Client: A helical phenylalanine sits amid this site on Hanseniaspora glutathione peroxidase, and an 86-residue minibinder lies across it.

Target: MSVYDFSIPLPNGEDNITLSNYKGKYILIVNVASKCRFNAQLFELQSLYSIYKDHLIIIGIPCNQFGNQEPLPNKDIVQFYKAAFGIEFPLSQISIVNGKNELPIYTFLKNEKRGLLGTKGIKWNFEKFLINKEGEVIARYSTNVTPTTIAKKLEKIIEV

Starting binder: NIKRILIKMFLIRLEGYEKKYEERIYEASEKKGNKSEFKELFKEFKKYVKELEKAFNKGNLEKFDEVLEDFQELVVEIFFKALKNQ

Modelled complex:
């Protein structure tokens, strides 16, 4: 099973983000929330996306499981993130990342890379999974690892 | 060095989109019927943009990050209020 076997629902409930469309690119998957104190990372994620657009896709996963910090309904997700934070990378519908109804891709990601203390669960908003151009999960970053820090790591592996 | 590049790109976007933010705020304020509140919020928005630019130009990235935290709180407040009135 590969990351390319998965799809992620878009907020309109009719279309999907199909991961196999991103073969040959790095993929950064990030659970996000519109009312989190770490929201400055959204400005940084957009800058990161803009710099590496030909080599990197970022997929934002709005999630209300951490502090109830994602109160937006699906119909408002794209509009709000674009207006407030200038986000141009894809955003999924509001999704579950831990527990019974978690997105299947998150089950896969968590099995490929464990978090702090070796446990699977997503610990807070703004955890990130980095996937290489071959579909391998090569890193998992906790909330406190900023997009700027990730950019420094990408600078070493993406020759642009 | 990459941090400065990311910040510079963010600031350029912010400057280029400032007028679009103003338009979105004014449109939302018409539905609420109280334009003075949104006018004050947008005045604060512009103040934070200037503070971010000043901190960046002085190379004070710690101050930049502090102002950015307050800026994102204001951004969230503005656009949630705007959305609530749609």
């Amino acid at each position: 099973m590969s990351v390319y076997d998965f799809s992620i629902p878009l907020p309109n409930g009719e279309d999907n983000i199909t991961l196999s469309n991103y073969k040959g690119k790095y993929i950064l998957i990030v659970n996000v929330a519109s009312k989190c104190r770490f929201n400055a990372q959204l400005f940084e994620l957009q800058s990161l996306y803009s710099i590496y657009k030909d080599h990197l896709i970022i997929i934002g996963i709005p999630c209300n499981q951490f502090g109830n910090q994602e109160p937006l309904p699906n119909k408002d997700i794209v509009q709000f993130y674009k207006a407030a934070f200038g986000i141009e990378f894809p955003l999924s519908q509001i999704s579950i990342v831990n527990g019974k109804n978690e997105l299947p891709i998150y089950t896969f990601l968590k099995n490929e890379k464990r978090g702090l203390l070796g446990t699977k669960g997503i610990k807070w908003n703004f955890e990130k999974f980095l996937i290489n151009k071959e579909g391998e999960v090569i890193a998992r970053y906790s909330t406190n690892v900023t997009p700027t820090t990730i950019a420094k790591k990408l600078e070493k592996i993406i020759e642009v | 060095n990459i941090k400065r590049i990311l910040i510079k790109m963010f600031l350029i976007r912010l400057e280029g989109y400032e007028k679009k933010y103003e338009e979105r705020i004014y449109e939302a304020s018409e539905k609420k019927g109280n334009k003075s509140e949104f006018k004050e919020l947008f005045k604060e928005f512009k103040k934070y943009v200037k503070e971010l630019e000043k901190a960046f130009n002085k190379g004070n990235l710690e101050k930049f990050d502090e102002v950015l935290e307050d800026f994102q709180e204001l951004v969230v407040e503005i656009f949630f209020k705007a959305l609530k009135n749609q």

Consultant: That is target F43, met by binder helices 1 and 3. Every structure and outcome here is a prediction, with no measurement behind it.

Client: The first trial is L6M/F10Y/V75A/L83N. In binder helix 1, L6 touches target S47, I51 and T148, and F10 touches F43; in helix 3, V75 meets target A84, and L83 meets D76 and F80. Does the grip weaken or strengthen?

Consultant: It is predicted to weaken sharply, with no reliable pose. Lost nonpolar packing may contribute, but no single swap can be blamed.

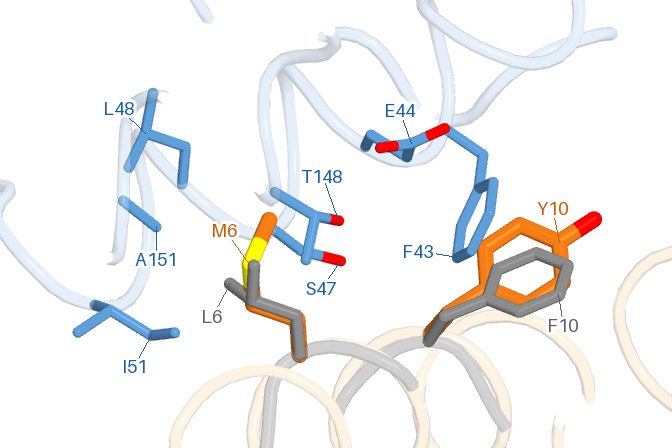
L6M/F10Y near target F43, S47 and I51, with old side chains gray, new ones orange and target residues blue. These views use one predicted model apiece and draw its polar contacts as dashes; some don't hold up in repeat predictions, and the text doesn't count them.

Client: Binder K3 rests on target T148, and binder F79 on target F80, A83 and A84. Say what K3M/F79Y does to the interaction.

Consultant: It loosens the predicted interaction greatly, leaving placement uncertain. Tyrosine's hydroxyl may suit that nonpolar patch poorly.

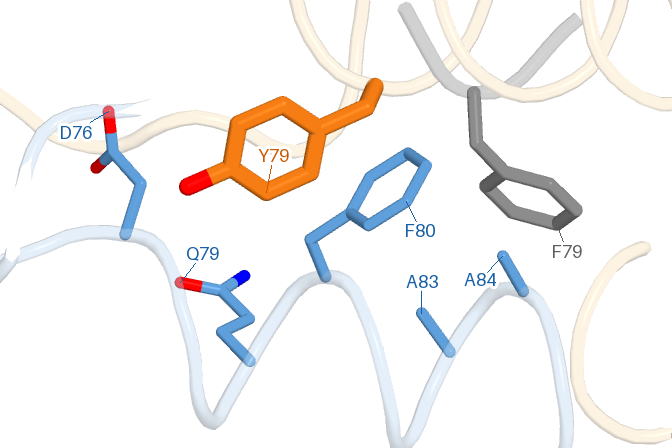
F79Y near target F80, A83 and A84.

Client: Binder F80 covers target S34, K35, P71, L72 and F80, with binder L83 alongside. Does F80L/L83N improve binding?

Consultant: No, predicted binding is much worse, and no dependable pose emerges. Both swaps probably thin the hydrophobic surface that ends helix 3.

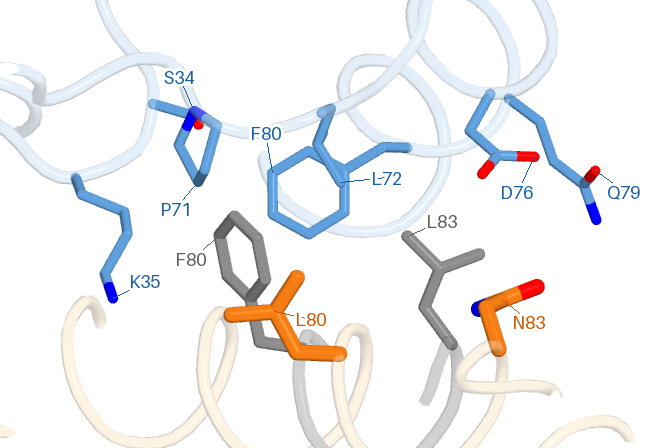
F80L/L83N near target K35, L72, D76 and F80.

Client: Binder Y21 grazes target A83, and binder V76 touches target F85. If we changed both, plus the leucines facing target S47 and D76, in L6I/Y21M/V76T/L83R, should we expect improvement?

Consultant: No, expect a steep decline. Without a trustworthy pose, I can only suspect the added polarity on helix 3.

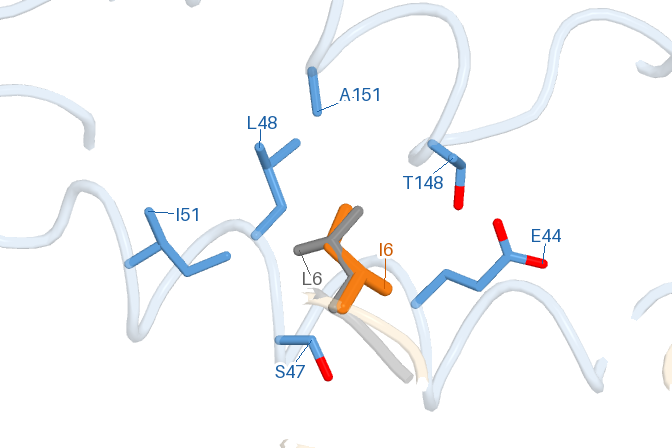
L6I near target S47, I51 and T148.

Client: Binder F10 leans on target F43, while binder E69 just brushes target R37. True or false: F10K/E69W binds less well than the starting design.

Consultant: True, far less well by prediction, with no settled pose. Placing lysine's charge against the target's ring may be costly.

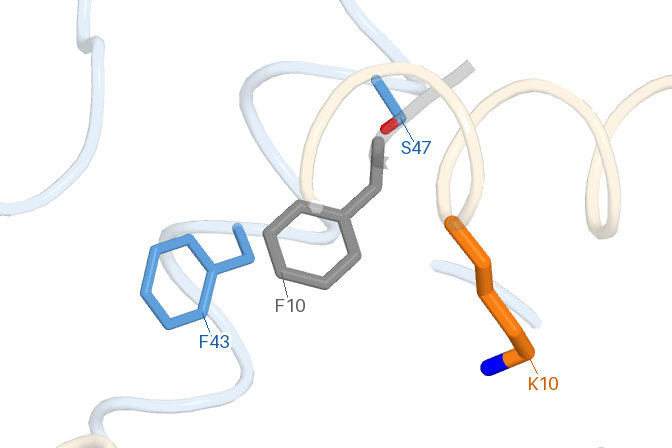
F10K laid onto the earlier design's pose, near target F43 and S47.

Client: Binder K3 contacts target T148, and binder Q72, in helix 3, contacts target N39 and A40. Does K3R/Q72A weaken or strengthen the grip?

Consultant: It greatly strengthens the predicted grip, and this becomes the working design. Both positions keep their partners, while binder F80 loses target S34. Alanine may fit the close approach better and favor the helix, though neither swap is tested alone.

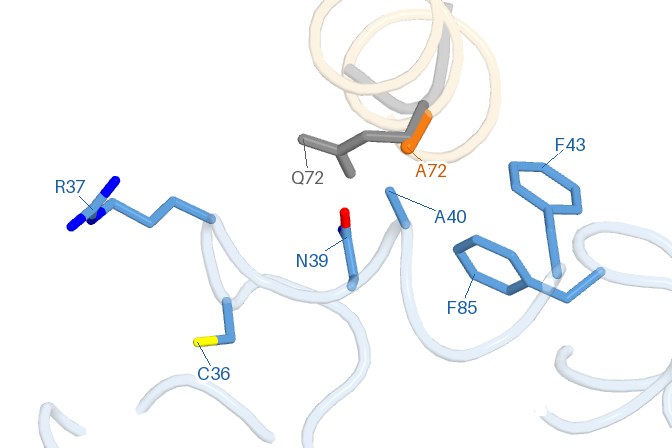
Q72A near target N39 and A40.

Client: Binder F71 lies against target F43, and binder F79 against target F80, A83 and A84. What does F71M/F79K do to the interaction?

Consultant: It loosens the modelled interaction severely, leaving no credible pose. Removing both rings and charging a nonpolar patch probably undermines helix 3's packing.

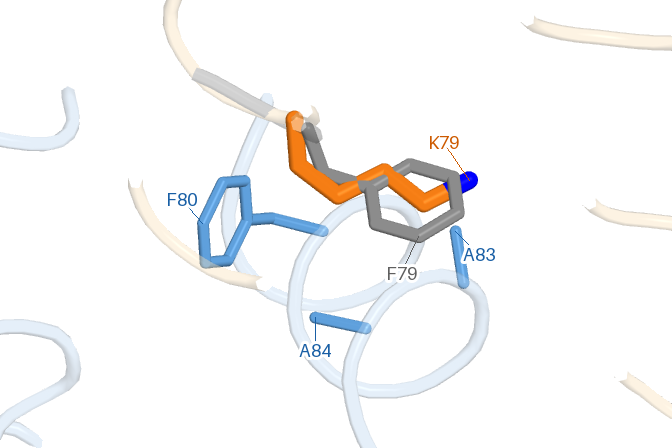
F79K near target F80, A83 and A84.

Client: Binder F10 and L68 share target F43, and L68 also reaches target A40. Does F10H/L68T improve binding?

Consultant: No, computed binding is far worse. Both still touch F43, but T68 loses A40. Polar side chains probably cover this hydrophobic spot poorly, despite new contacts elsewhere.

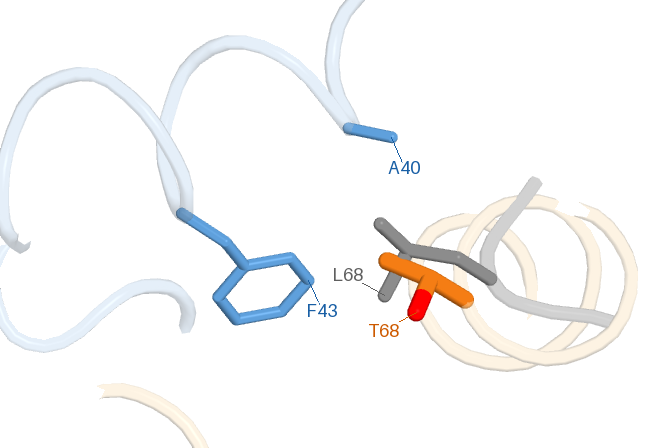
L68T near target A40 and F43.

Client: Binder L6 touches target S47 and T148. Binder R13 touches target Q46 and hydrogen-bonds to S47 and the F43 backbone. Should we expect improvement from L6F/R13Q?

Consultant: No, expect a decline. F6 keeps a backbone hydrogen bond to S47 and spreads onto target E44, L48, I51, P147 and A151, but Q13 only skims target Q46 and S50. Losing arginine's hydrogen bonds may outweigh the added packing.

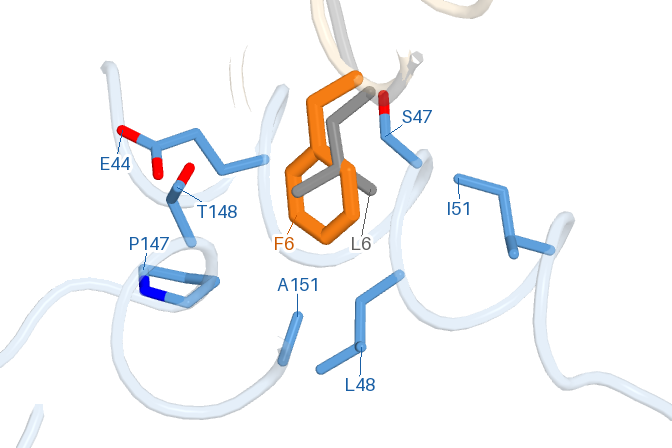
L6F near target S47, L48, I51 and T148.

Client: Binder M9 meets target S50 and I51, R24 meets target A83, and V76 meets target K35 and F85. True or false: M9L/R13K/R24M/V76L, which also replaces that hydrogen-bonding arginine, binds less well than the working design.

Consultant: True, predicted binding falls. L9 keeps only I51, M24 keeps A83, and L76 trades target F85 for F80. K13 touches target Q46 and G86 and forms a salt bridge with E88, possibly a poor substitute for the lost hydrogen bonds.

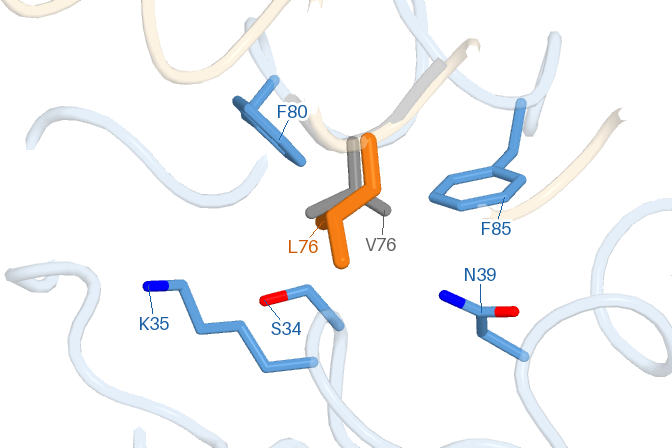
V76L near target K35, F80 and F85.

Client: M9W/R13H/Y21W/A72H revisits binder positions 9 and 13. It also replaces Y21, now hydrogen-bonded to target A83's backbone, and A72, against target N39 and A40. Weaker grip or stronger?

Consultant: Much weaker, by prediction, with no convincing placement. The new rings may crowd the interface, and histidine lacks arginine's reach.

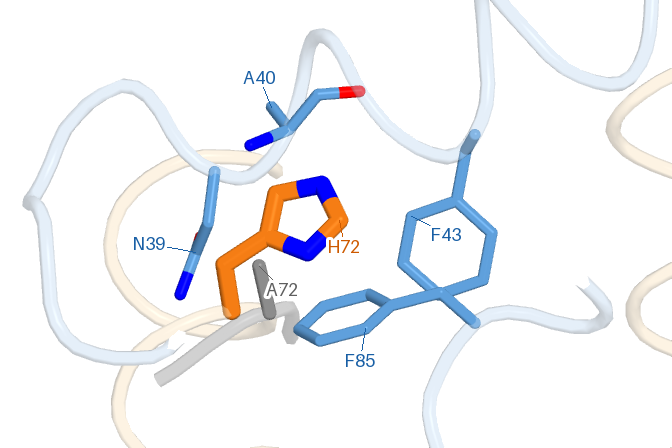
A72H near target N39, A40 and F43.

Client: Say what R3Y/M9L/L68A/F79M does. On the target, the old residues respectively touch T148; S50 and I51; A40 and F43; and F80, A83 and A84.

Consultant: It loosens the computed interaction greatly. Y3 adds target K152 and M79 keeps its partners, but L9 loses S50, and A68 leaves F43 and scarcely reaches A40. Reduced cover over F43 is a plausible cause.

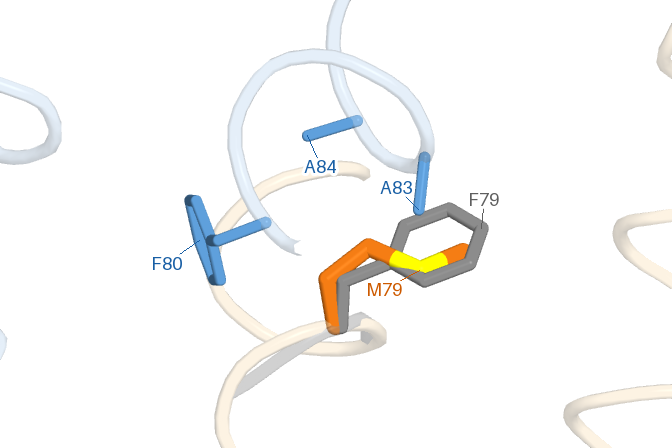
F79M near target F80, A83 and A84.

Client: Binder R3 touches target T148, and binder F80 spans target K35, P71, L72 and F80. Does R3E/F80L improve binding?

Consultant: No, predicted binding worsens. E3 adds a salt bridge to target K152, but L80 loses P71 and L72. Leucine may be too short to reach that loop.

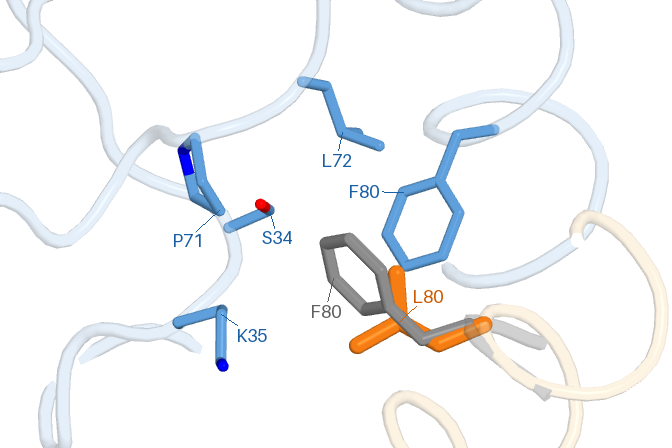
F80L near target K35, P71, L72 and F80.

Client: Binder F10 and F71 both press on target F43. If we introduced F10G/F71H, should the binder improve?

Consultant: No, expect a large decline, with the pose unresolved. Both swaps probably strip hydrophobic cover from F43, and glycine may destabilize helix 1.

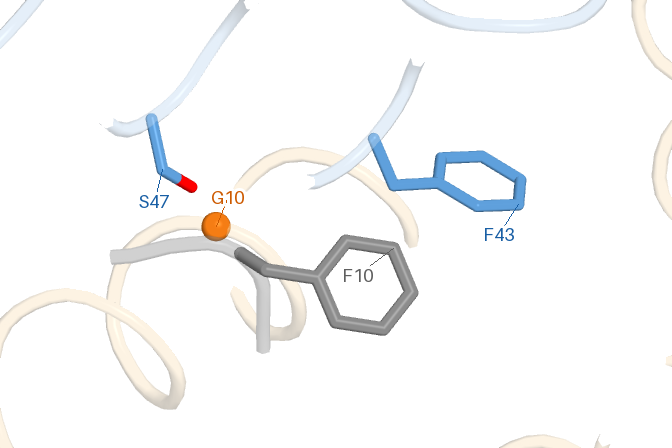
F10G laid onto the earlier design's pose, near target F43 and S47.

Client: Binder Y21 hydrogen-bonds to target A83's backbone, and binder E69 now grazes target A40. True or false: Y21F/E69R binds less well than the working design.

Consultant: False; it is predicted to bind about as well, and the working design stays. F21 has no lasting contact, R69 still grazes A40, and binder Y17 gains target G86. Y21's hydrogen bond seems dispensable.

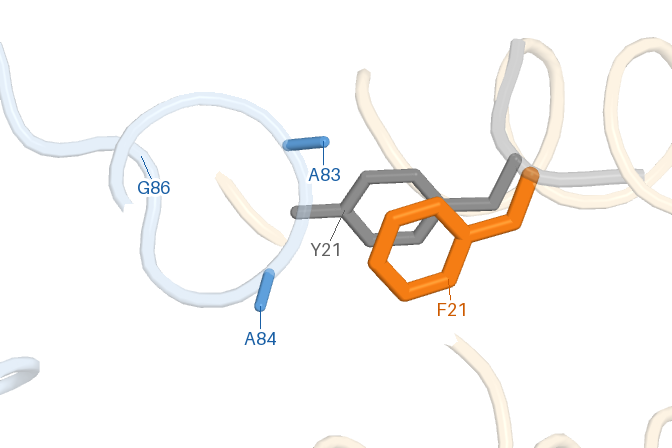
Y21F near target A83, A84 and G86.

Client: Y21M/A72K replaces that same tyrosine and the alanine facing target N39 and A40. Does the grip weaken or strengthen?

Consultant: The predicted grip weakens greatly. M21 makes no steady contact, while K72 keeps its partners and adds hydrogen bonds to target N39 and the R37 backbone. Contacts alone don't explain this. Since Y21 seems dispensable, I suspect the cost of confining a long, charged lysine.

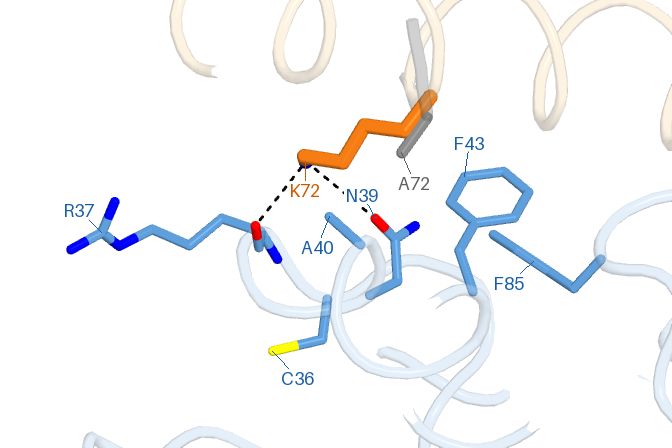
A72K near target R37, N39 and A40.

Client: Binder I5, F10 and V75 touch target I51, F43 and A84 respectively, and binder F80 reaches the target's P71 and L72 loop. What does I5R/F10I/V75N/F80M do to the interaction?

Consultant: It tightens the predicted interaction, and all four swaps enter the working design. R5 keeps I51, I10 touches target F43 and E44, and N75 hydrogen-bonds to A84's backbone. M80 loses P71 but holds target K35, L72 and F80. Binder Y17 also gains a hydrogen bond to target A83's backbone. New hydrogen bonds with largely preserved packing may explain the gain, but the credit can't be divided.

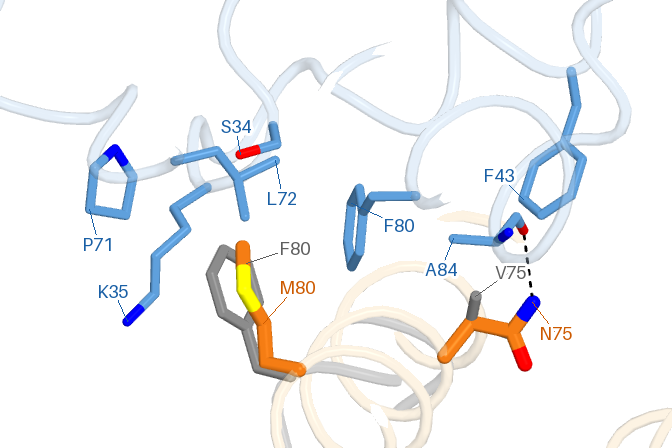
V75N/F80M near target K35, L72, F80 and A84.

Client: Binder Y17 both rests on and hydrogen-bonds to target A83, while binder E23 has no lasting target contact. Does Y17L/E23K improve binding?

Consultant: No, modelled binding is worse. L17 only brushes target A83 and A84, K23 stays clear, and binder R13 loses its bond to target F43's backbone. Tyrosine may help seat helix 1.

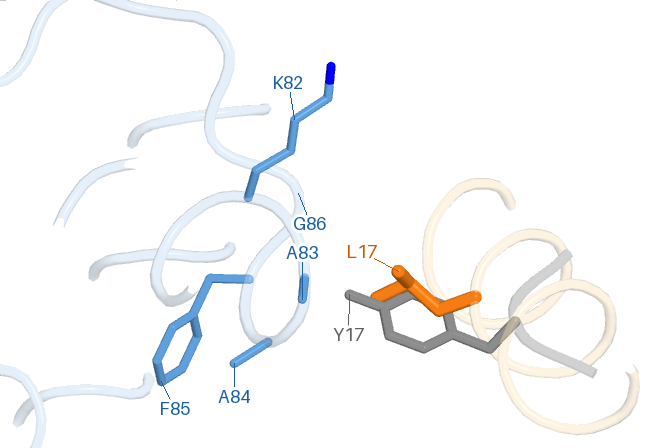
Y17L near target A83 and A84.

Client: Which design comes out best overall?

Consultant: The one carrying K3R/I5R/F10I/Q72A/V75N/F80M, with a confidently modelled interface and far better predicted binding than the start.

Its sequence: NIRRRLIKMILIRLEGYEKKYEERIYEASEKKGNKSEFKELFKEFKKYVKELEKAFNKGNLEKFDEVLEDFAELNVEIFMKALKNQ

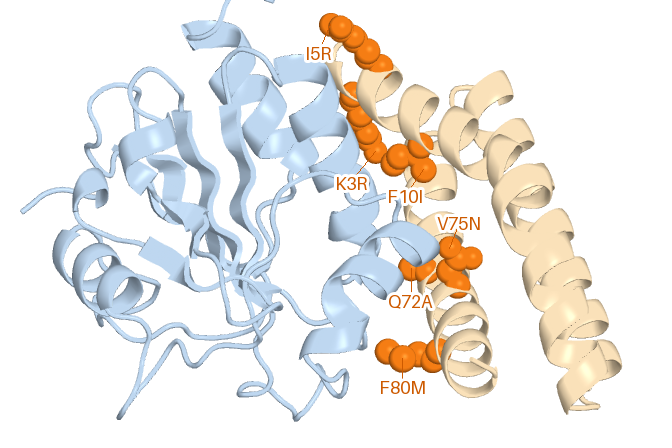
The final complex, target pale blue and binder pale orange, with side chains that differ from the start as orange spheres.

Client: So what does this target want from a binder?

Consultant: The predictions favor nonpolar cover over target F43, supplied by binder I10, L14, L68 and F71; position 10 needn't be aromatic. They also favor hydrophobic binder residues at 76, 79, 80 and 83 along the target helix bearing F80, with position 80 long enough to reach target L72. Binder L6 and M9 cover target S47 and I51.

Around that packing, they favor hydrogen bonds to the target backbone: binder R13 to F43, Y17 to A83 and N75 to A84. Binder position 72 appears best kept small.

Avoid bulk at 72, polar or tiny replacements around target F43, polar groups at binder 79 and 83, and losing R13. These are inferences from combined swaps, and an added contact or salt bridge alone does not guarantee better predicted binding.